Reading a nanobody interface with a DUF6968 protein

The target is a DUF6968 domain-containing protein from Gammaproteobacteria, shown as what may be a single domain: MKRAIVKARFDAISIEGEQLTVKIAIRAPEPDPKSAGGDWRCKVKLDGLGNKTFIYGVDALQALSLALKFVESELRAFTDAGWHFYLPGCPDHPVDMAACYFPQL

The starting binder is a nanobody (VHH): QVQLQESGGGTVQPGGSLKLSCSAAPERISDFLTVGWFRQAPGQEREFVAGIWSTRDKTYYADSVKGRFTISRDNAMNAVYLQMNSVKAEDTAVYYCAASRFLISPDEEEEYKYWGQGTQVTVSS

Modelled complex:
Amino acid sequence: MKRAIVKARFDAISIEGEQLTVKIAIRAPEPDPKSAGGDWRCKVKLDGLGNKTFIYGVDALQALSLALKFVESELRAFTDAGWHFYLPGCPDHPVDMAACYFPQL
Amino acid sequence: QVQLQESGGGTVQPGGSLKLSCSAAPERISDFLTVGWFRQAPGQEREFVAGIWSTRDKTYYADSVKGRFTISRDNAMNAVYLQMNSVKAEDTAVYYCAASRFLISPDEEEEYKYWGQGTQVTVSS
């Protein structure tokens, strides 16, 4: 049984007032069982968006790094579509996902 | 907005060769970690042909094209190529280039977010 190493939860509200819960889960990088070449993969689940997928890498570091960039990319697509993020149950606490979690340094 | 553009389609005789090209604009094809080729014949579902990861240029092929087709990357030319050799009538289709910014399973059509408009390949006597 494999467990997520990251879990996070946010509320999302669209420009039209639609609400949903976004849950993010990332499992630890693991060797790809189908790879003879020693590739790694990281399972990412984005509930609320309906996405679950494996993100691959040549090693554990790359698989995890790309999995995090995948989460950033999916959240940015949501923001670009007019959704705003909030702490769970706290519509007066907006969260700028890019600035808080994926800053450009 | 990123646009993928295929080129090199046309008519080729059975047993012949054809080279397809895929490029990106305004970004470069090297900005995508997975690039794949898919094809769709009339009345058929779209199917995977070949894929390439930017990491180590690892390549993947559908069984129907192994040994006949080669996928390759040339970042200086801003292109991913599909070299089609020993073509058969069954290779007649519209060929689509697809790309992802991540390393994904190359044969999973739904994981590609960027698609070209397609180029026709016709294998005829």

Residues are numbered sequentially along each chain, not by an antibody scheme. The target's site combines a strand segment (N51 to G57), helical residues (Q62, L66, K69, F70, S73 and E74) and loop residues (S35, D39 and V58). The nanobody's CDR2 meets the loops and Y56, its CDR3 spans strand and helix, and its CDR1 touches L66.

All structures and binding effects here are computed by a model, not measured. Every substitution is in the binder, and each candidate is compared with the baseline, the best design so far.

1. Y60K changes a CDR2 tyrosine that only grazes target D39. If it is introduced, binding is predicted to weaken. The lysine finds no steady partner, despite the nearby acid. Binder R56 gains a hydrogen bond to the backbone of target G37, but binder T55 loses target V58 and binder S105 loses its hydrogen bond to target Y56. The tyrosine may help position its neighbours.

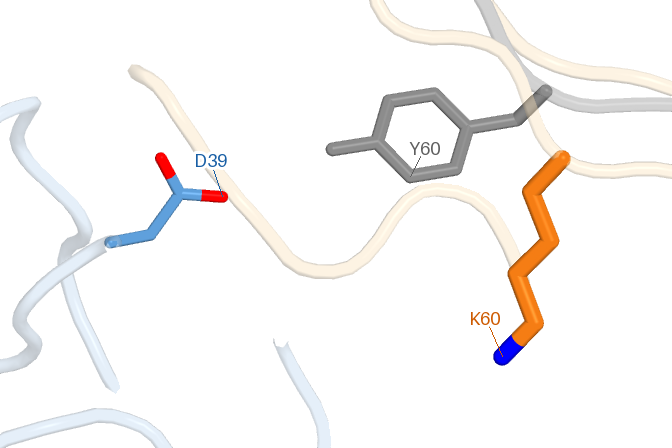
Y60K is shown near target D39, with the old side chain in gray, the new one in orange and target residues in blue. The close-ups each come from a single predicted structure, whose polar contacts are dashed; the text follows the consensus of the predictions, so the two can differ.

2. F102Y and L103I come together in CDR3. F102 rests against target K69, F70 and S73, while L103 packs against target Y56 and L66 and makes a backbone-to-backbone hydrogen bond with Y56. The predicted change in binding is a large decrease, and the model cannot place the binder with confidence. An added hydroxyl or a branch close to the backbone could disturb the fit, but this pair cannot tell us which.

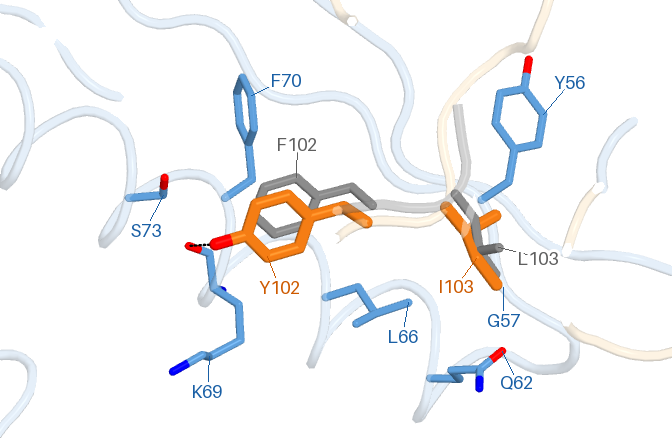
F102Y and L103I are shown with target Y56, L66, K69, F70 and S73.

3. F102Y now appears alone, adding a hydroxyl to the ring that lies on target K69, F70 and S73. Against the baseline, its predicted binding is judged far worse, again without a reliable pose. The tyrosine is thus enough to cause a large loss, perhaps because its hydroxyl needs room and a polar partner. The effect of L103I remains unknown.

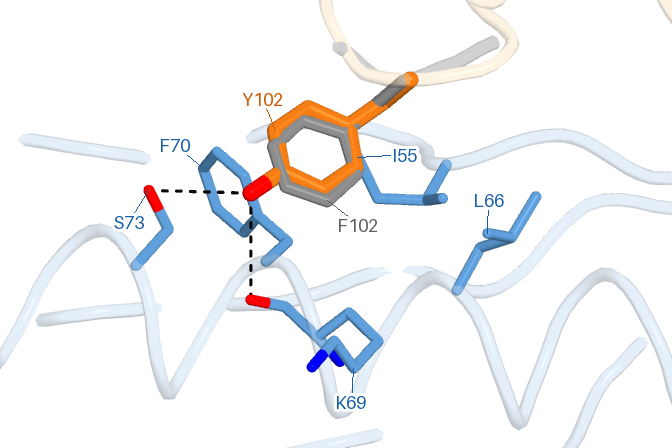
F102Y is shown with target I55, L66, K69, F70 and S73.

4. L103E and K113N alter the leucine on target Y56 and L66 and the CDR3 lysine that forms a salt bridge with target E74. With both introduced, binding is expected to weaken sharply. No dependable pose emerges. Glutamate brings charge to a hydrophobic contact, and asparagine gives up the charge that pairs with E74; either could be responsible.

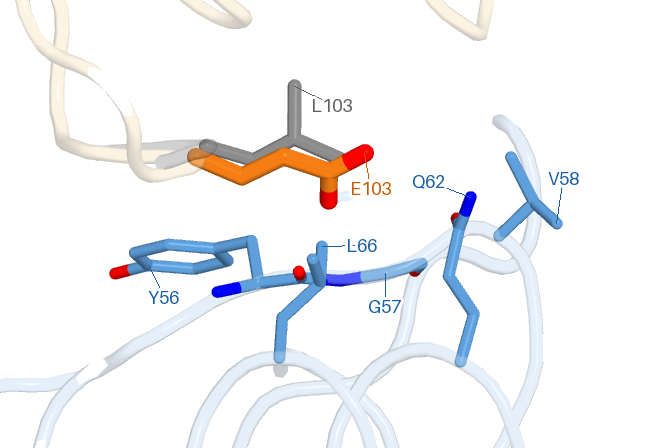
L103E is shown near target Y56, Q62 and L66, with the variant overlaid on the baseline's pose.

5. I104V shortens a CDR3 side chain that only brushes target I55 and Y56. The model predicts essentially no change in binding. Valine lightly touches target F54, I55 and Y56, so the missing carbon seems to contribute little. The baseline keeps its isoleucine.

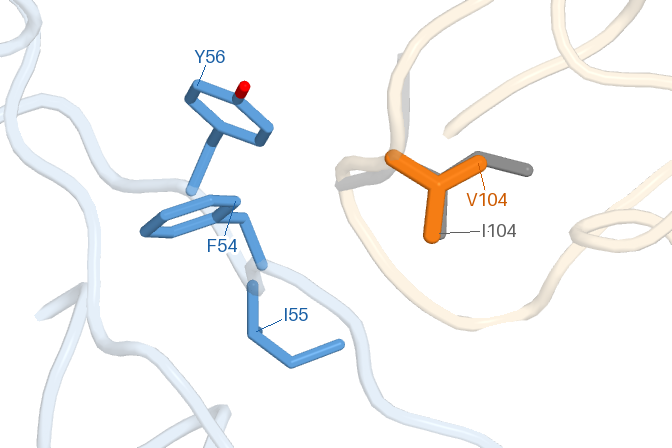
I104V is shown beside target F54, I55 and Y56.

6. W53R replaces the CDR2 tryptophan that packs against target D39 and Y56. The variant's predicted binding is worse than the baseline's. Arginine does form a salt bridge with D39 and still lies against Y56. However, binder R56 and K58 already pair with D39 in the baseline, so another positive charge probably adds too little to make up for the broad, rigid ring.

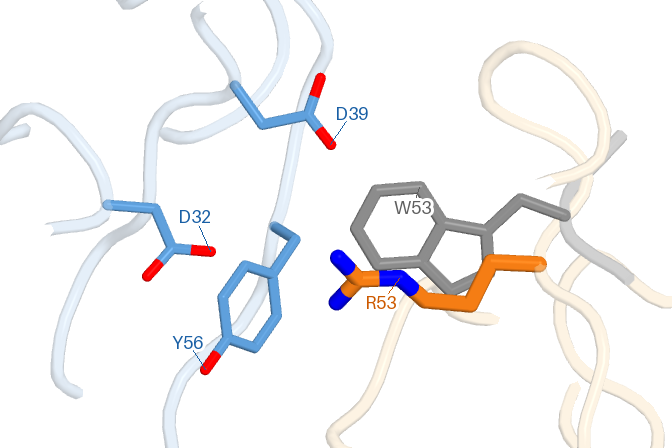
W53R is shown with target D32, D39 and Y56.

7. L33Y and R56S change two loops. L33, in CDR1, touches target L66, while R56, in CDR2, pairs with target D39 and leans on target V58. If both are introduced, predicted binding falls steeply, and the binder's placement becomes uncertain. Tyrosine may crowd the helix, and serine has neither arginine's reach nor its charge. Their shares of the loss cannot be separated.

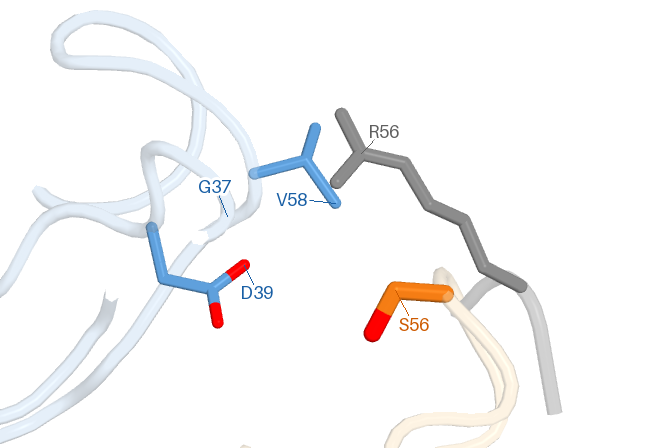
R56S is shown with target G37, D39 and V58.

8. W53V and T55A shrink two CDR2 residues, the tryptophan on target D39 and Y56 and the threonine on target V58. The computed effect on binding is a large decrease, with no trustworthy pose. Smaller side chains plausibly leave gaps in the packing. This agrees with W53R in suggesting that the ring matters, though T55A may also contribute.

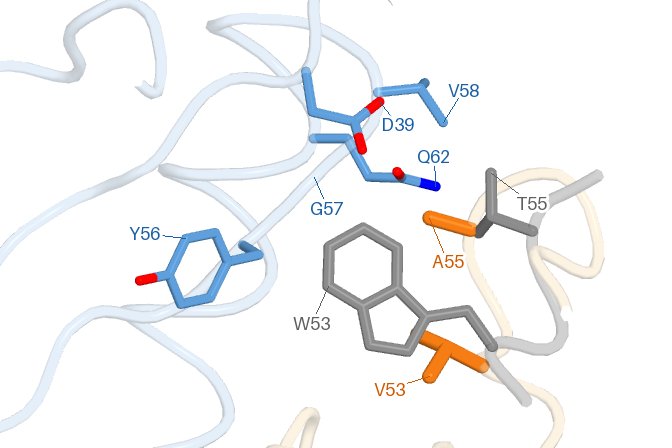
W53V and T55A are shown with target D39, Y56, V58 and Q62.

9. F102E puts an acid in place of the ring on target K69, F70 and S73. Compared with the baseline, predicted binding is far worse, and the model settles on no convincing arrangement. Glutamate could in principle pair with K69, but the result suggests that hydrophobic packing against F70 and the lysine's carbon chain matters more.

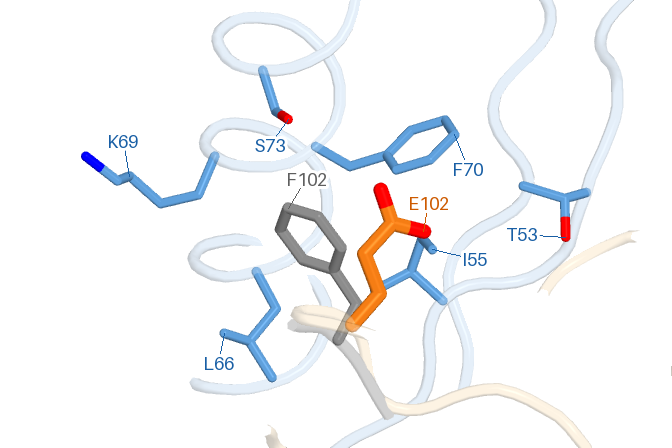
F102E is shown near target K69, F70 and S73, with the variant superimposed on the baseline's pose.

10. R56D and F102I replace the arginine on target D39 and V58 and the phenylalanine on target K69, F70 and S73. With this pair, binding is predicted to weaken greatly. The pose is too uncertain to read contacts from. Aspartate would face a like charge at D39, and isoleucine lacks a flat ring, so both are plausible causes.

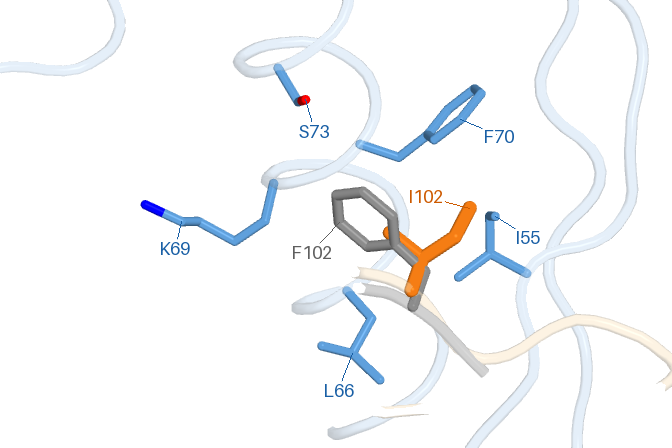
F102I is shown near target L66, K69, F70 and S73, with the variant placed in the baseline's pose.

11. L103M and S105D change two CDR3 neighbours of target Y56. L103 bonds to its backbone and packs against it and target L66, while S105 makes a hydrogen bond to it. The predicted change in binding is an increase. Methionine keeps the backbone bond and the Y56 packing, though not the L66 contact. Aspartate keeps a hydrogen bond to Y56 and now packs against it too. A closer fit around this tyrosine may explain the gain, but neither substitution can take the credit alone. Both enter the baseline.

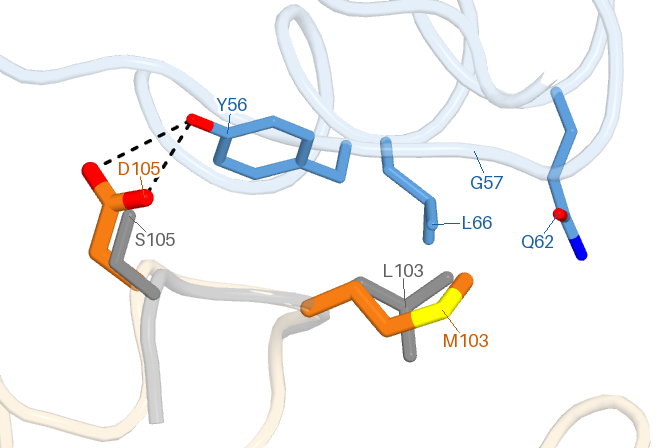
L103M and S105D are shown with target Y56, G57, Q62 and L66.

12. I104Y puts a large ring at a position that lightly touches target F54, I55 and Y56. Against the new baseline, its predicted binding is judged far worse. Yet the tyrosine packs against target T53, I55 and F70, and binder F102 gains target L66. These contacts do not explain the loss. Since valine is tolerated here, one possibility is that the bulkier ring strains the loop.

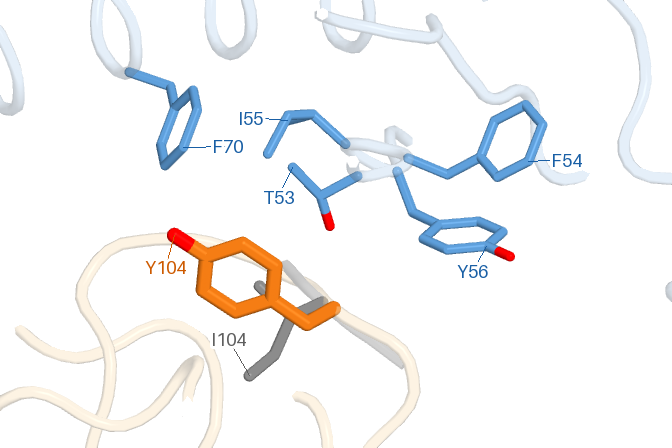
I104Y is shown with target T53, F54, I55, Y56 and F70.

13. F102V substitutes a small hydrophobic side chain for the ring on target K69, F70 and S73. If it is introduced, binding is expected to weaken severely, and no reliable pose is found. Hydrophobicity alone appears insufficient: valine probably cannot cover the helical surface that phenylalanine spans.

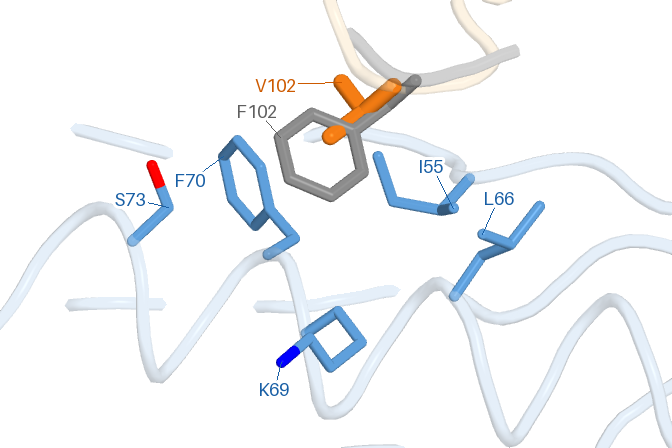
F102V is shown near target L66, K69, F70 and S73, with the variant overlaid on the baseline's pose.

14. R56I and D105E come as a pair. In the current baseline's model, R56 packs against target V58 without the D39 salt bridge, and D105 both bonds to and rests on target Y56. The computed change in binding is a steep drop, leaving the binder's position unresolved. Isoleucine removes a positive charge near D39, and the longer glutamate may misplace the acid beside Y56. Either or both could matter.

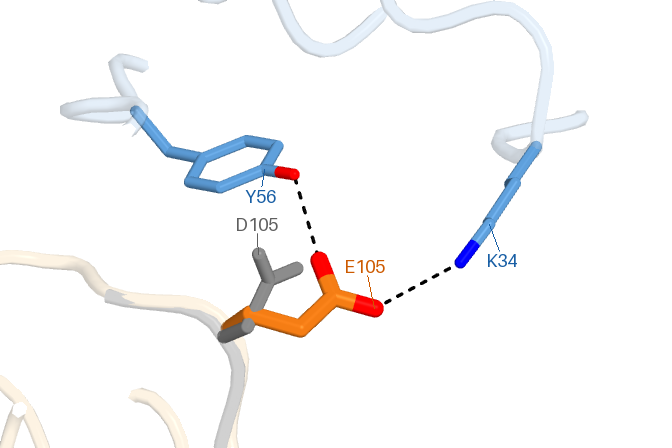
D105E is shown with target K34 and Y56.

15. F102Y returns, now alongside binder M103 and D105, with the original ring still on target K69, F70 and S73. Its predicted binding is worse than the baseline's. This time there is a readable pose: tyrosine packs against target I55, L66, K69 and F70 and bonds to the K69 backbone, but no longer packs against S73. The ring may shift to accommodate its hydroxyl. The penalty is milder than before, but phenylalanine is preferred in both backgrounds.

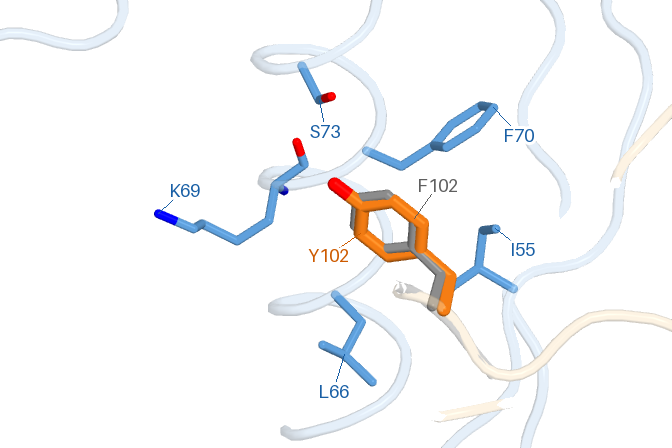
F102Y is shown among target I55, L66, K69, F70 and S73.

16. E111I replaces a CDR3 glutamate that makes a hydrogen bond to target T53. With this substitution, binding is predicted to improve. Isoleucine packs against target T53 and F70, binder E108 takes over the hydrogen bond to T53, and binder F102 gains target L66. The likely advantage is hydrophobic cover between strand and helix while T53 keeps a polar partner. E111I is carried forward.

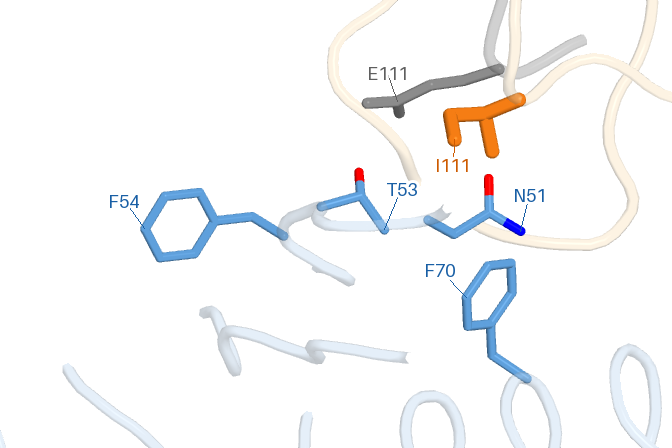
E111I is shown with target N51, T53, F54 and F70.

The best design overall is candidate 16, which carries L103M, S105D and E111I. It has a confidently modelled interface and is predicted to bind far better than the starting nanobody.

Its sequence is: QVQLQESGGGTVQPGGSLKLSCSAAPERISDFLTVGWFRQAPGQEREFVAGIWSTRDKTYYADSVKGRFTISRDNAMNAVYLQMNSVKAEDTAVYYCAASRFMIDPDEEEIYKYWGQGTQVTVSS

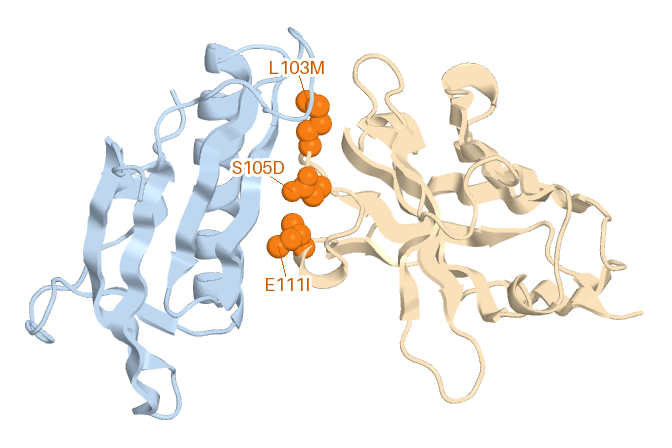
The final complex is shown with the target in pale blue, the binder in pale orange and the side chains that differ from the start as orange spheres.

What does this target want from a binder? On the helix, the predictions favor phenylalanine at binder position 102, lying across target L66, K69, F70 and S73, with a hydrophobic isoleucine at 111 covering target T53 and F70. Around target Y56 they favor tryptophan at binder position 53 and the pairing of methionine at 103 with aspartate at 105, preserving the backbone hydrogen bond from 103. Position 104 suits a modest hydrophobic residue, isoleucine or valine.

The preferred design also keeps binder R56 and K58 against target D39, binder K113 against target E74, binder L33 on target L66 and binder T55 on target V58. None of these is changed in isolation, so their individual importance is less certain.

The predictions argue against tyrosine, glutamate or valine at binder position 102, a bulky ring at 104, arginine at 53 and lysine at 60. They also caution against judging by new contacts alone, since a variant can gain a salt bridge, a hydrogen bond or extra packing and still be predicted to bind less well.